# Editing a minibinder against a Haloarculaceae DUF7124 protein

A methionine sits in a loop of the target, with two serines just before it and two aromatic residues just after. Around it lie a tryptophan and several acidic side chains. This is the site that a helical, 67-residue minibinder faces on a DUF7124 domain-containing protein from Haloarculaceae. All structures and outcomes here are computed predictions, and none has been measured.

Target sequence: MPEGGDEGTVSGPVGAGADATSGPHGGDADEMTLAFTYRAAKALADPAAATTDAARWSDWVGIVGDVPTHVLNKFQREHVIDLDFFNGSGTRPTERLAEIGPSSMFYAERMVLVGLADEAGMEPEGWEFRPLEEAAEKAGWALA

Starting binder: RLRRFIRRLRGLTEEQLEKMIEEFRKNYGSREVQRLYNTLKAFGPSPIEIIIEFYNWVQRRKRRRRR

Predicted structure:
């Protein structure tokens, strides 16, 4: 009875990470890092619910945006979310994601950027891009 | 999870481990993290030991409710 919601808590990506396709545990054995763009996070009906859900099946969940860092911090505070990483002042989203390599605490074998469709191409080498609409449908996240 | 994380740390140079520590401190920049870091430094631990304690701190933070 610890959870308020009974079921549906099985994780956004049914059985594993959003794109794990090799069996039901394809993503479970591997580390995964997920990042939302600021614009994608704002497009979620309930950013706290979606990011909490993502954190159940991702080792690290962050947010990057082409906005001043205090905007990202205010967004998180207003929605009562506490993501693992973000781009700091003066660092663009692509640059921050590129910093997440093997020498970063937030690195994982699989790294996925969830953004709006027009943000495709923002991800640097080593990151997969997923449009929010697609990720949300698979994960069960409501869009605003 | 922790075991895979530690295995990755073992493959890093000391310079890379120090960069990881700095990234963590900049990213989480709280008084609690500063106190943890200062306490750990007083014992003279390796960079890997510091990073493991940071990892554990993050996991405890995730288990605590937001404040």
């Amino acid at each position: 009875m610890p959870e308020g919601g009974d079921e549906g808590t099985v994780s956004g990506p049914v059985g594993a990470g959003a794109d794990a396709t090799s069996g039901p545990h394809g993503g479970d054995a591997d580390e995964m890092t997920l990042a939302f763009t600021y614009r994608a996070a704002k497009a979620l009906a309930d950013p706290a619910a979606a990011t909490t859900d993502a954190a159940r099946w991702s080792d690290w969940v962050g947010i990057v945006g082409d906005v001043p860092t205090h905007v990202l911090n205010k967004f998180q505070r207003e929605h009562v979310i506490d993501l693992d990483f973000f781009n700091g002042s003066g660092t663009r989203p692509t640059e921050r994601l590129a910093e997440i390599g093997p020498s970063s605490m937030f690195y994982a074998e699989r790294m996925v950027l969830v953004g709006l469709a027009d943000e495709a191409g923002m991800e640097p080498e080593g990151w997969e891009f997923r449009p929010l609409e697609e990720a949300a449908e698979k994960a069960g996240w409501a869009l605003a | 999870r922790l075991r895979r994380f530690i295995r990755r740390l073992r493959g890093l140079t000391e310079e890379q481990l120090e960069k990881m520590i700095e990234e963590f401190r900049k990213n989480y920049g709280s008084r609690e993290v500063q106190r943890l870091y200062n306490t750990l430094k007083a014992f003279g631990p390796s960079p890997i030991e510091i990073i493991i304690e940071f990892y554990n701190w993050v996991q405890r933070r995730k288990r605590r409710r937001r404040r």

Each trial edits the template, meaning the best design so far, and is compared with it. Edits are always in the binder and come in pairs, so an outcome belongs to both together.

## Trial 1: E23M + R66F

The predicted effect of E23M + R66F on affinity is strongly detrimental. In binder helix 2, E23 forms a salt bridge with target R96, hydrogen-bonds to S104 and the M105 backbone, and rests against F106. Methionine cannot supply those polar interactions. R66, in the binder's tail, only grazes target T52. The variant has no reliable bound structure, so blaming position 23 is an inference.

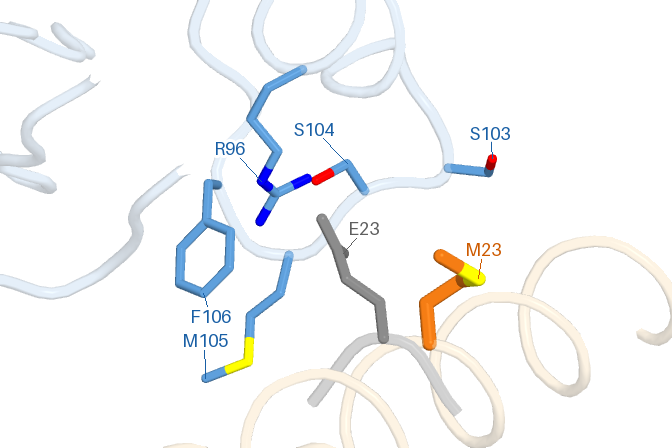
E23M near target R96, S104, M105 and F106, with the old side chain gray, the new one orange and target residues blue. These views use one predicted model apiece and draw its polar contacts as dashes; the text goes by what most predictions agree on, which may be fewer bonds.

## Trial 2: Q16K + Q59I

For Q16K + Q59I, the model indicates severely impaired binding. Q16 in helix 2 lies against target S103, while Q59 in helix 4 just brushes target W60. Lysine adds charge to an already basic binder, and isoleucine removes a polar group. No dependable pose emerges, and the modest original contacts do not explain so large a loss.

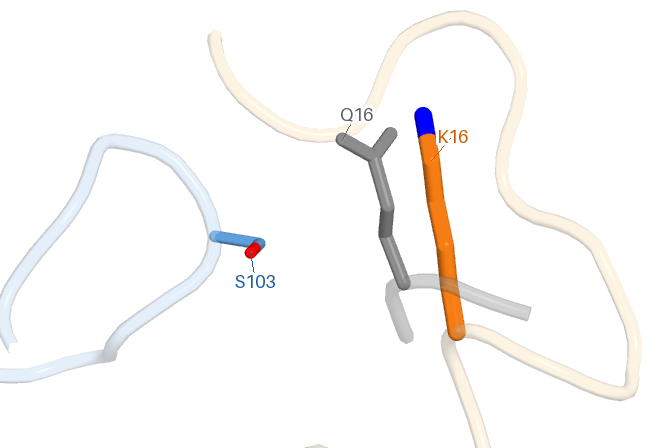
Q16K beside target S103.

## Trial 3: F24W + Y28F

F24W + Y28F gives a predicted loss of affinity. Both positions are in helix 2. W24 meets target M105, as phenylalanine does. F28 keeps contact with target F106 and adds M105, but lacks the hydroxyl that bonds Y28 to the target's D84 backbone. Elsewhere, binder V58 reaches M105 and binder R65 engages target D82 and D84, while binder F5 loses M105. Crowding by tryptophan or the missing hydrogen bond could outweigh the gains.

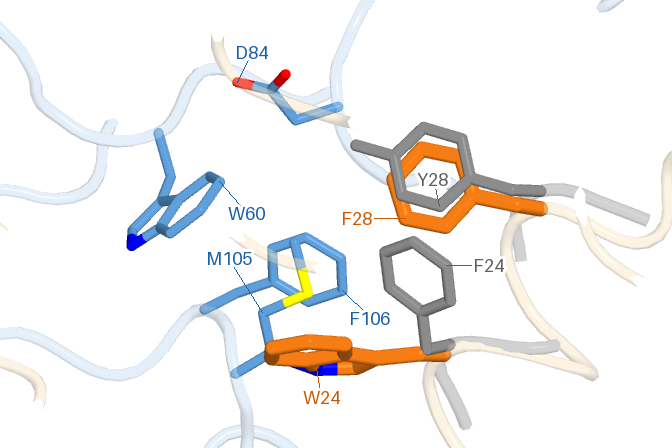
F24W and Y28F with target W60, D84, M105 and F106.

## Trial 4: R4L + N27E

The R4L + N27E variant is expected to bind far more weakly than the template. R4 in helix 1 touches target A29, within an acidic loop. N27 in helix 2 nestles against target F85 and F106 and hydrogen-bonds to the D84 backbone. Glutamate cannot donate that bond and brings negative charge near an aspartate, while leucine removes a positive charge. Either could hurt, but the variant cannot be placed with confidence.

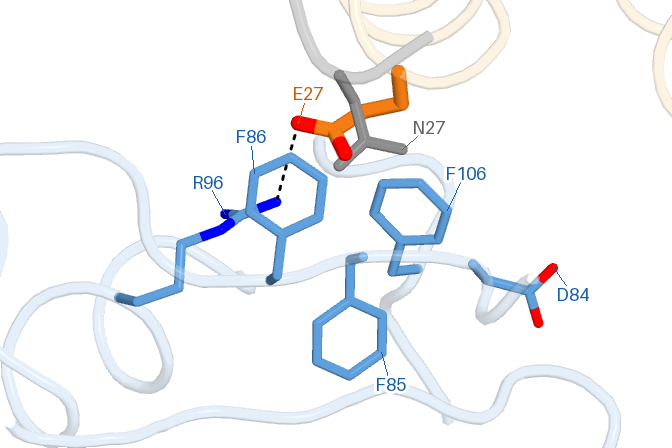
N27E among target D84, F85, F86, R96 and F106.

## Trial 5: R4E + R8E

R4E + R8E has a highly detrimental computed effect on affinity. R8, a helical turn beyond R4, hydrogen-bonds to the backbone at target P102 and S104 and leans on Y107. Glutamate cannot donate to backbone carbonyls, and both reversed charges would approach the target's acidic D28, D30 and E31. Repulsion is plausible, although no trustworthy complex is available to show it.

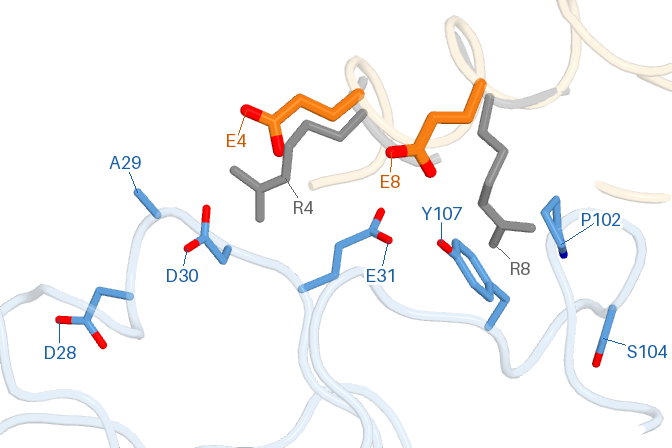
R4E and R8E, overlaid on the template's pose, near target D28, A29, D30, E31, P102, S104 and Y107.

## Trial 6: R8H + E23R

With R8H + E23R, modelled binding is badly impaired. Histidine is shorter than R8 and mostly neutral, so it may not reach the target backbone. Arginine at binder position 23 would face target R96, turning attraction into repulsion. The binding geometry is again uncertain, leaving both explanations open.

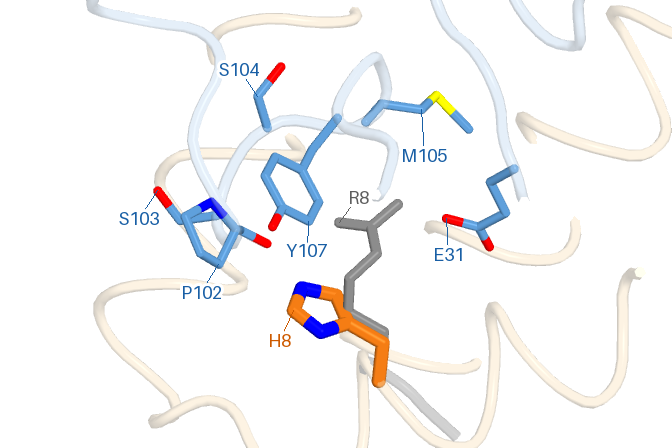
R8H, overlaid on the template's pose, near target E31, P102, S104 and Y107.

## Trial 7: F54V + R61E

F54V + R61E brings a large predicted drop in affinity. In helix 4, R61 forms a salt bridge with target D82, which glutamate would probably repel. F54 only skims target M105, though shrinking it might disturb the binder's own core. No convincing pose is found for this variant.

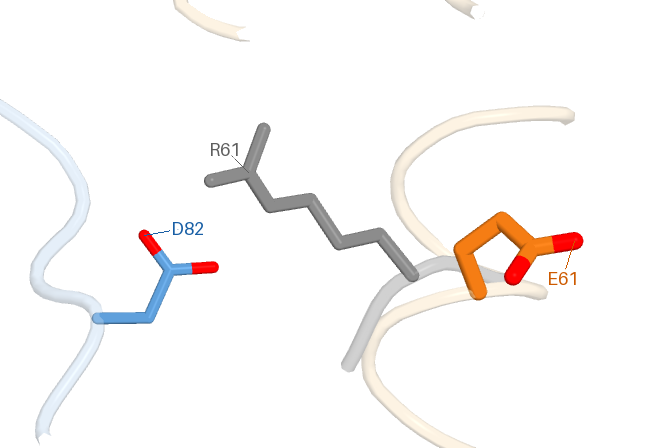
R61E, overlaid on the template's pose, beside target D82.

## Trial 8: N27Q + Y55L

Binding of N27Q + Y55L is predicted to be weaker than the template's. The longer Q27 still lies against target F85 and F106, but its backbone hydrogen bond moves from D84 to F86. In helix 4, L55 retains tyrosine's contact with target W60 and adds M105, while binder L12 reaches target S103. The shifted bond or the lost aromatic ring may cost more than these additions return.

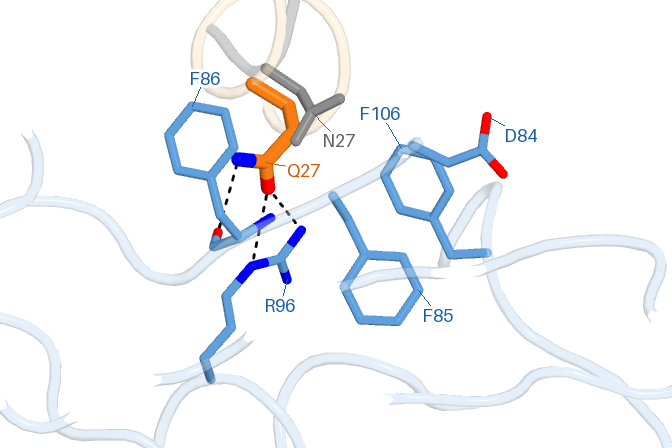
N27Q among target D84, F85, F86, R96 and F106.

## Trial 9: F24V + K26R

The predicted effect of F24V + K26R on affinity is strongly beneficial. V24 keeps the contact with target M105 using a much smaller side chain. In the same helix, K26 has no lasting partner, whereas R26 just reaches target E99. Binder R65 also gains a hydrogen bond to the target's D82 backbone. Valine may give M105 more room, and arginine may add attraction, but these small contact changes hardly explain the size of the gain. This variant becomes the template.

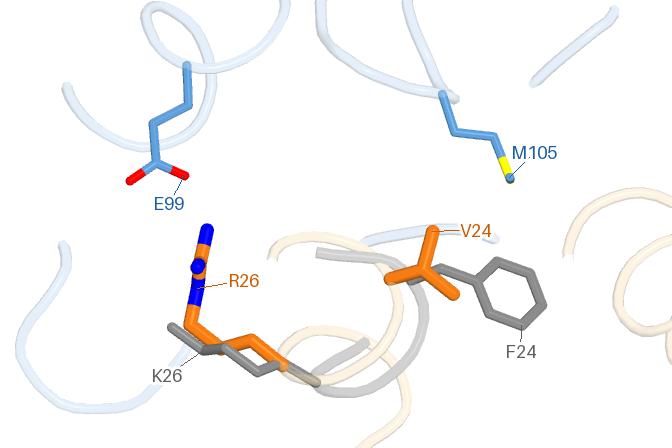
F24V and K26R with target M105 and E99.

## Trial 10: R26K + N27Q

For R26K + N27Q, the model indicates impaired binding. Restoring lysine removes the light touch on target E99. Q27 keeps contacts with target F85, F106 and R96, but again trades the D84 backbone bond for one to F86. Both glutamine variants fall short, suggesting that asparagine's length suits this spot, although neither isolates the edit.

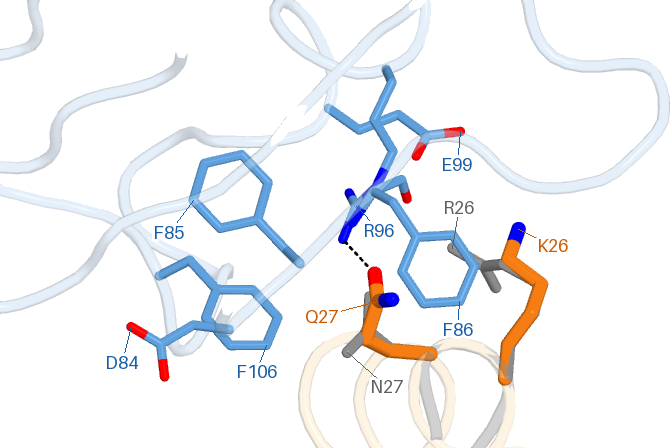
R26K and N27Q near target D84, F85, F86, R96, E99 and F106.

## Trial 11: I51A + V58I

I51A + V58I gives a predicted gain in affinity. In helix 4, position 51 remains marginal to target M105 with either side chain. I58, one carbon larger than valine, keeps target W60 and extends to M105. Binder Y55 also reaches M105 and binder L12 meets target S103, while binder R65 loses its backbone bond. Fuller hydrophobic packing between W60 and M105 is a likely reason. Both edits are carried forward.

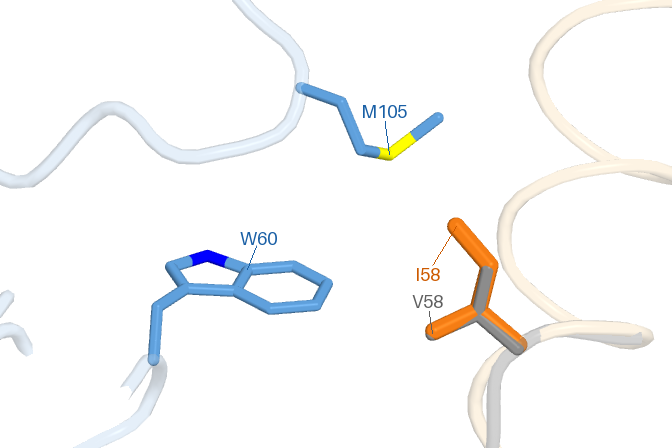
V58I with target W60 and M105.

## Trial 12: R8K + I58R

The R8K + I58R variant is expected to bind much more weakly than the template. K8 gives up arginine's bonds to the target's P102 and S104 backbone, instead bonding to the M105 and Y107 backbone and pairing with E31. R58 abandons target W60 and M105 for salt bridges with D82 and D84. Binder R4 gains target D59, but binder Y55 loses M105 and binder K62 loses contacts with D59 and D84. New salt bridges apparently cannot replace the original packing and hydrogen bonds.

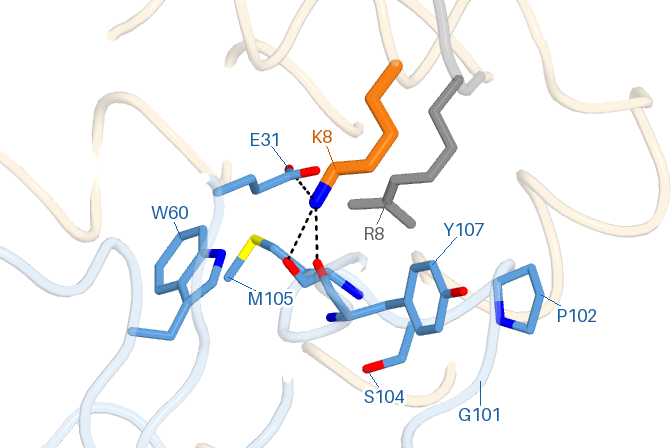
R8K near target E31, P102, S104, M105 and Y107.

## Trial 13: N27L + R66A

N27L + R66A has a markedly detrimental computed effect on affinity. Leucine fits against target F85, F86 and F106, but cannot make asparagine's hydrogen bonds to the D84 backbone and R96. Binder R4 and R8 gain contacts, while binder L12, E23 and Y28 lose some packing. Position 66 has no stable partner before or after. Despite its aromatic surroundings, position 27 seems to need a polar group.

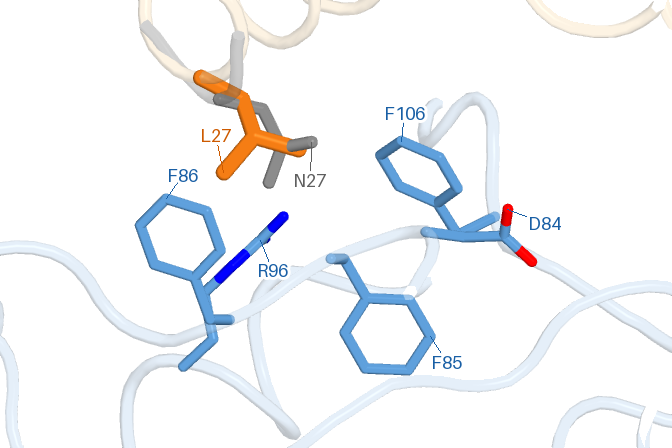
N27L among target D84, F85, F86, R96 and F106.

## Trial 14: V24P + R66M

With V24P + R66M, modelled binding is greatly impaired. P24 still touches target M105, and position 66 stays unengaged. However, binder L12, E23 and Y55 lose packing against target S103, R96 and M105, respectively. Proline lacks the backbone NH that a helix relies on, so it may distort helix 2 and loosen the wider interface.

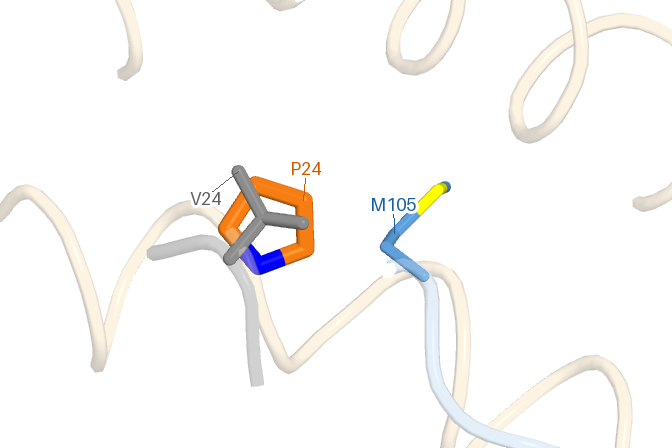
V24P beside target M105.

## Trial 15: R1S + Q34E

R1S + Q34E yields a predicted rise in affinity. At the binder's N terminus, R1 forms salt bridges with target E7 and D59, whereas S1 merely grazes target E31. Position 34, in helix 3, has no persistent target contact with either residue. The contacts do not explain the gain, though a lower positive charge might ease repulsion within the binder. The pair joins the template.

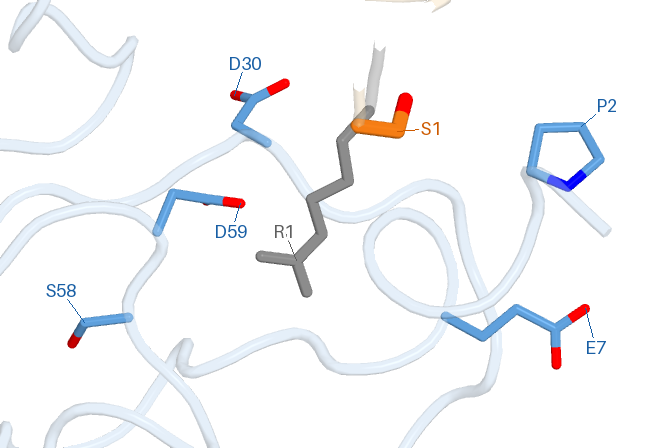
R1S near target E7, D30 and D59.

## Trial 16: M20H + R66M

Binding of M20H + R66M is predicted to be far weaker than the template's. M20 in helix 2 lies along target S103, S104 and M105. Histidine adds backbone hydrogen bonds to S103 and M105 but packs only against M105, so a rigid polar ring may fit less well than a flexible chain. M66 loses a faint contact with target T52, and binder K62 loses packing against target D84. Every variant that replaces R66 fares much worse, so a role for that residue cannot be excluded.

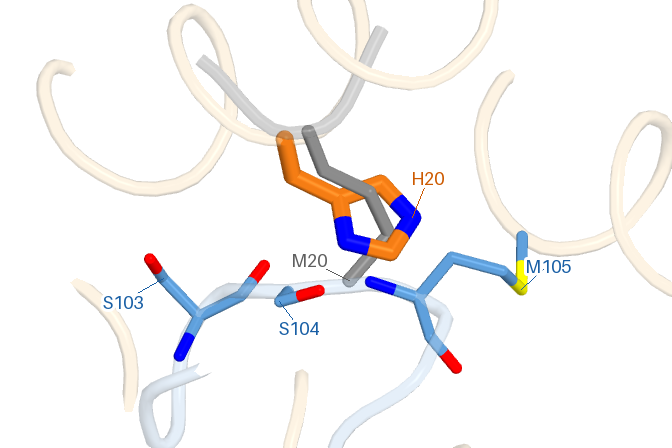
M20H beside target S103, S104 and M105.

## The resulting design

The best design is the template from trial 15, carrying R1S + F24V + K26R + Q34E + I51A + V58I. Its modelled interface is confident, and its predicted binding is far stronger than that of the starting design.

Final binder: SLRRFIRRLRGLTEEQLEKMIEEVRRNYGSREVERLYNTLKAFGPSPIEIAIEFYNWIQRRKRRRRR

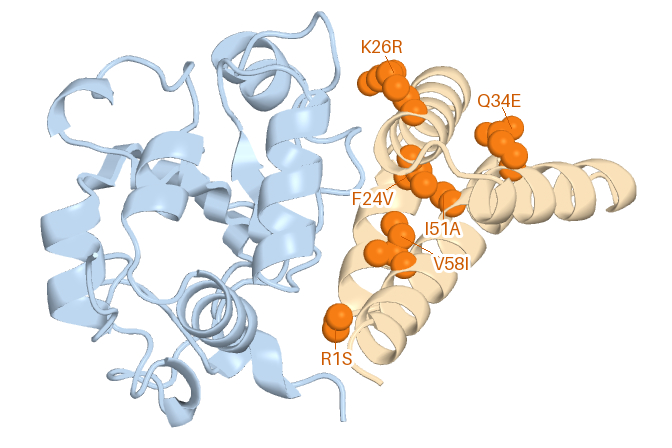
The whole final complex, with the target pale blue, the binder pale orange and side chains that differ from the start as orange spheres.

## What this target wants from a binder

The predictions favor a hydrophobic cradle for target M105, built from binder F5, M20, V24, Y55 and I58, with the last two also covering target W60. Paired edits leave individual preferences tentative, but they point to a compact side chain at 24, a flexible nonpolar one at 20 and a branched aliphatic one at 58.

Around that cradle, the predictions favor polar groups of the right length and charge. Binder R8 bonds to the backbone at target P102 and S104, and binder E23 engages R96, S104 and the M105 backbone. Binder N27 bonds to the D84 backbone while resting against F85 and F106, with binder Y28 also on F106. At the rim, binder R26, R61 and K62 pair with target E99, D82 and D84, respectively.

The predictions argue against reversing the charges at binder positions 4, 8, 23 and 61, replacing N27, putting proline in helix 2, or trading hydrophobic packing for extra polar contacts. Q16 and R66 are safest kept, although their contacts do not show why.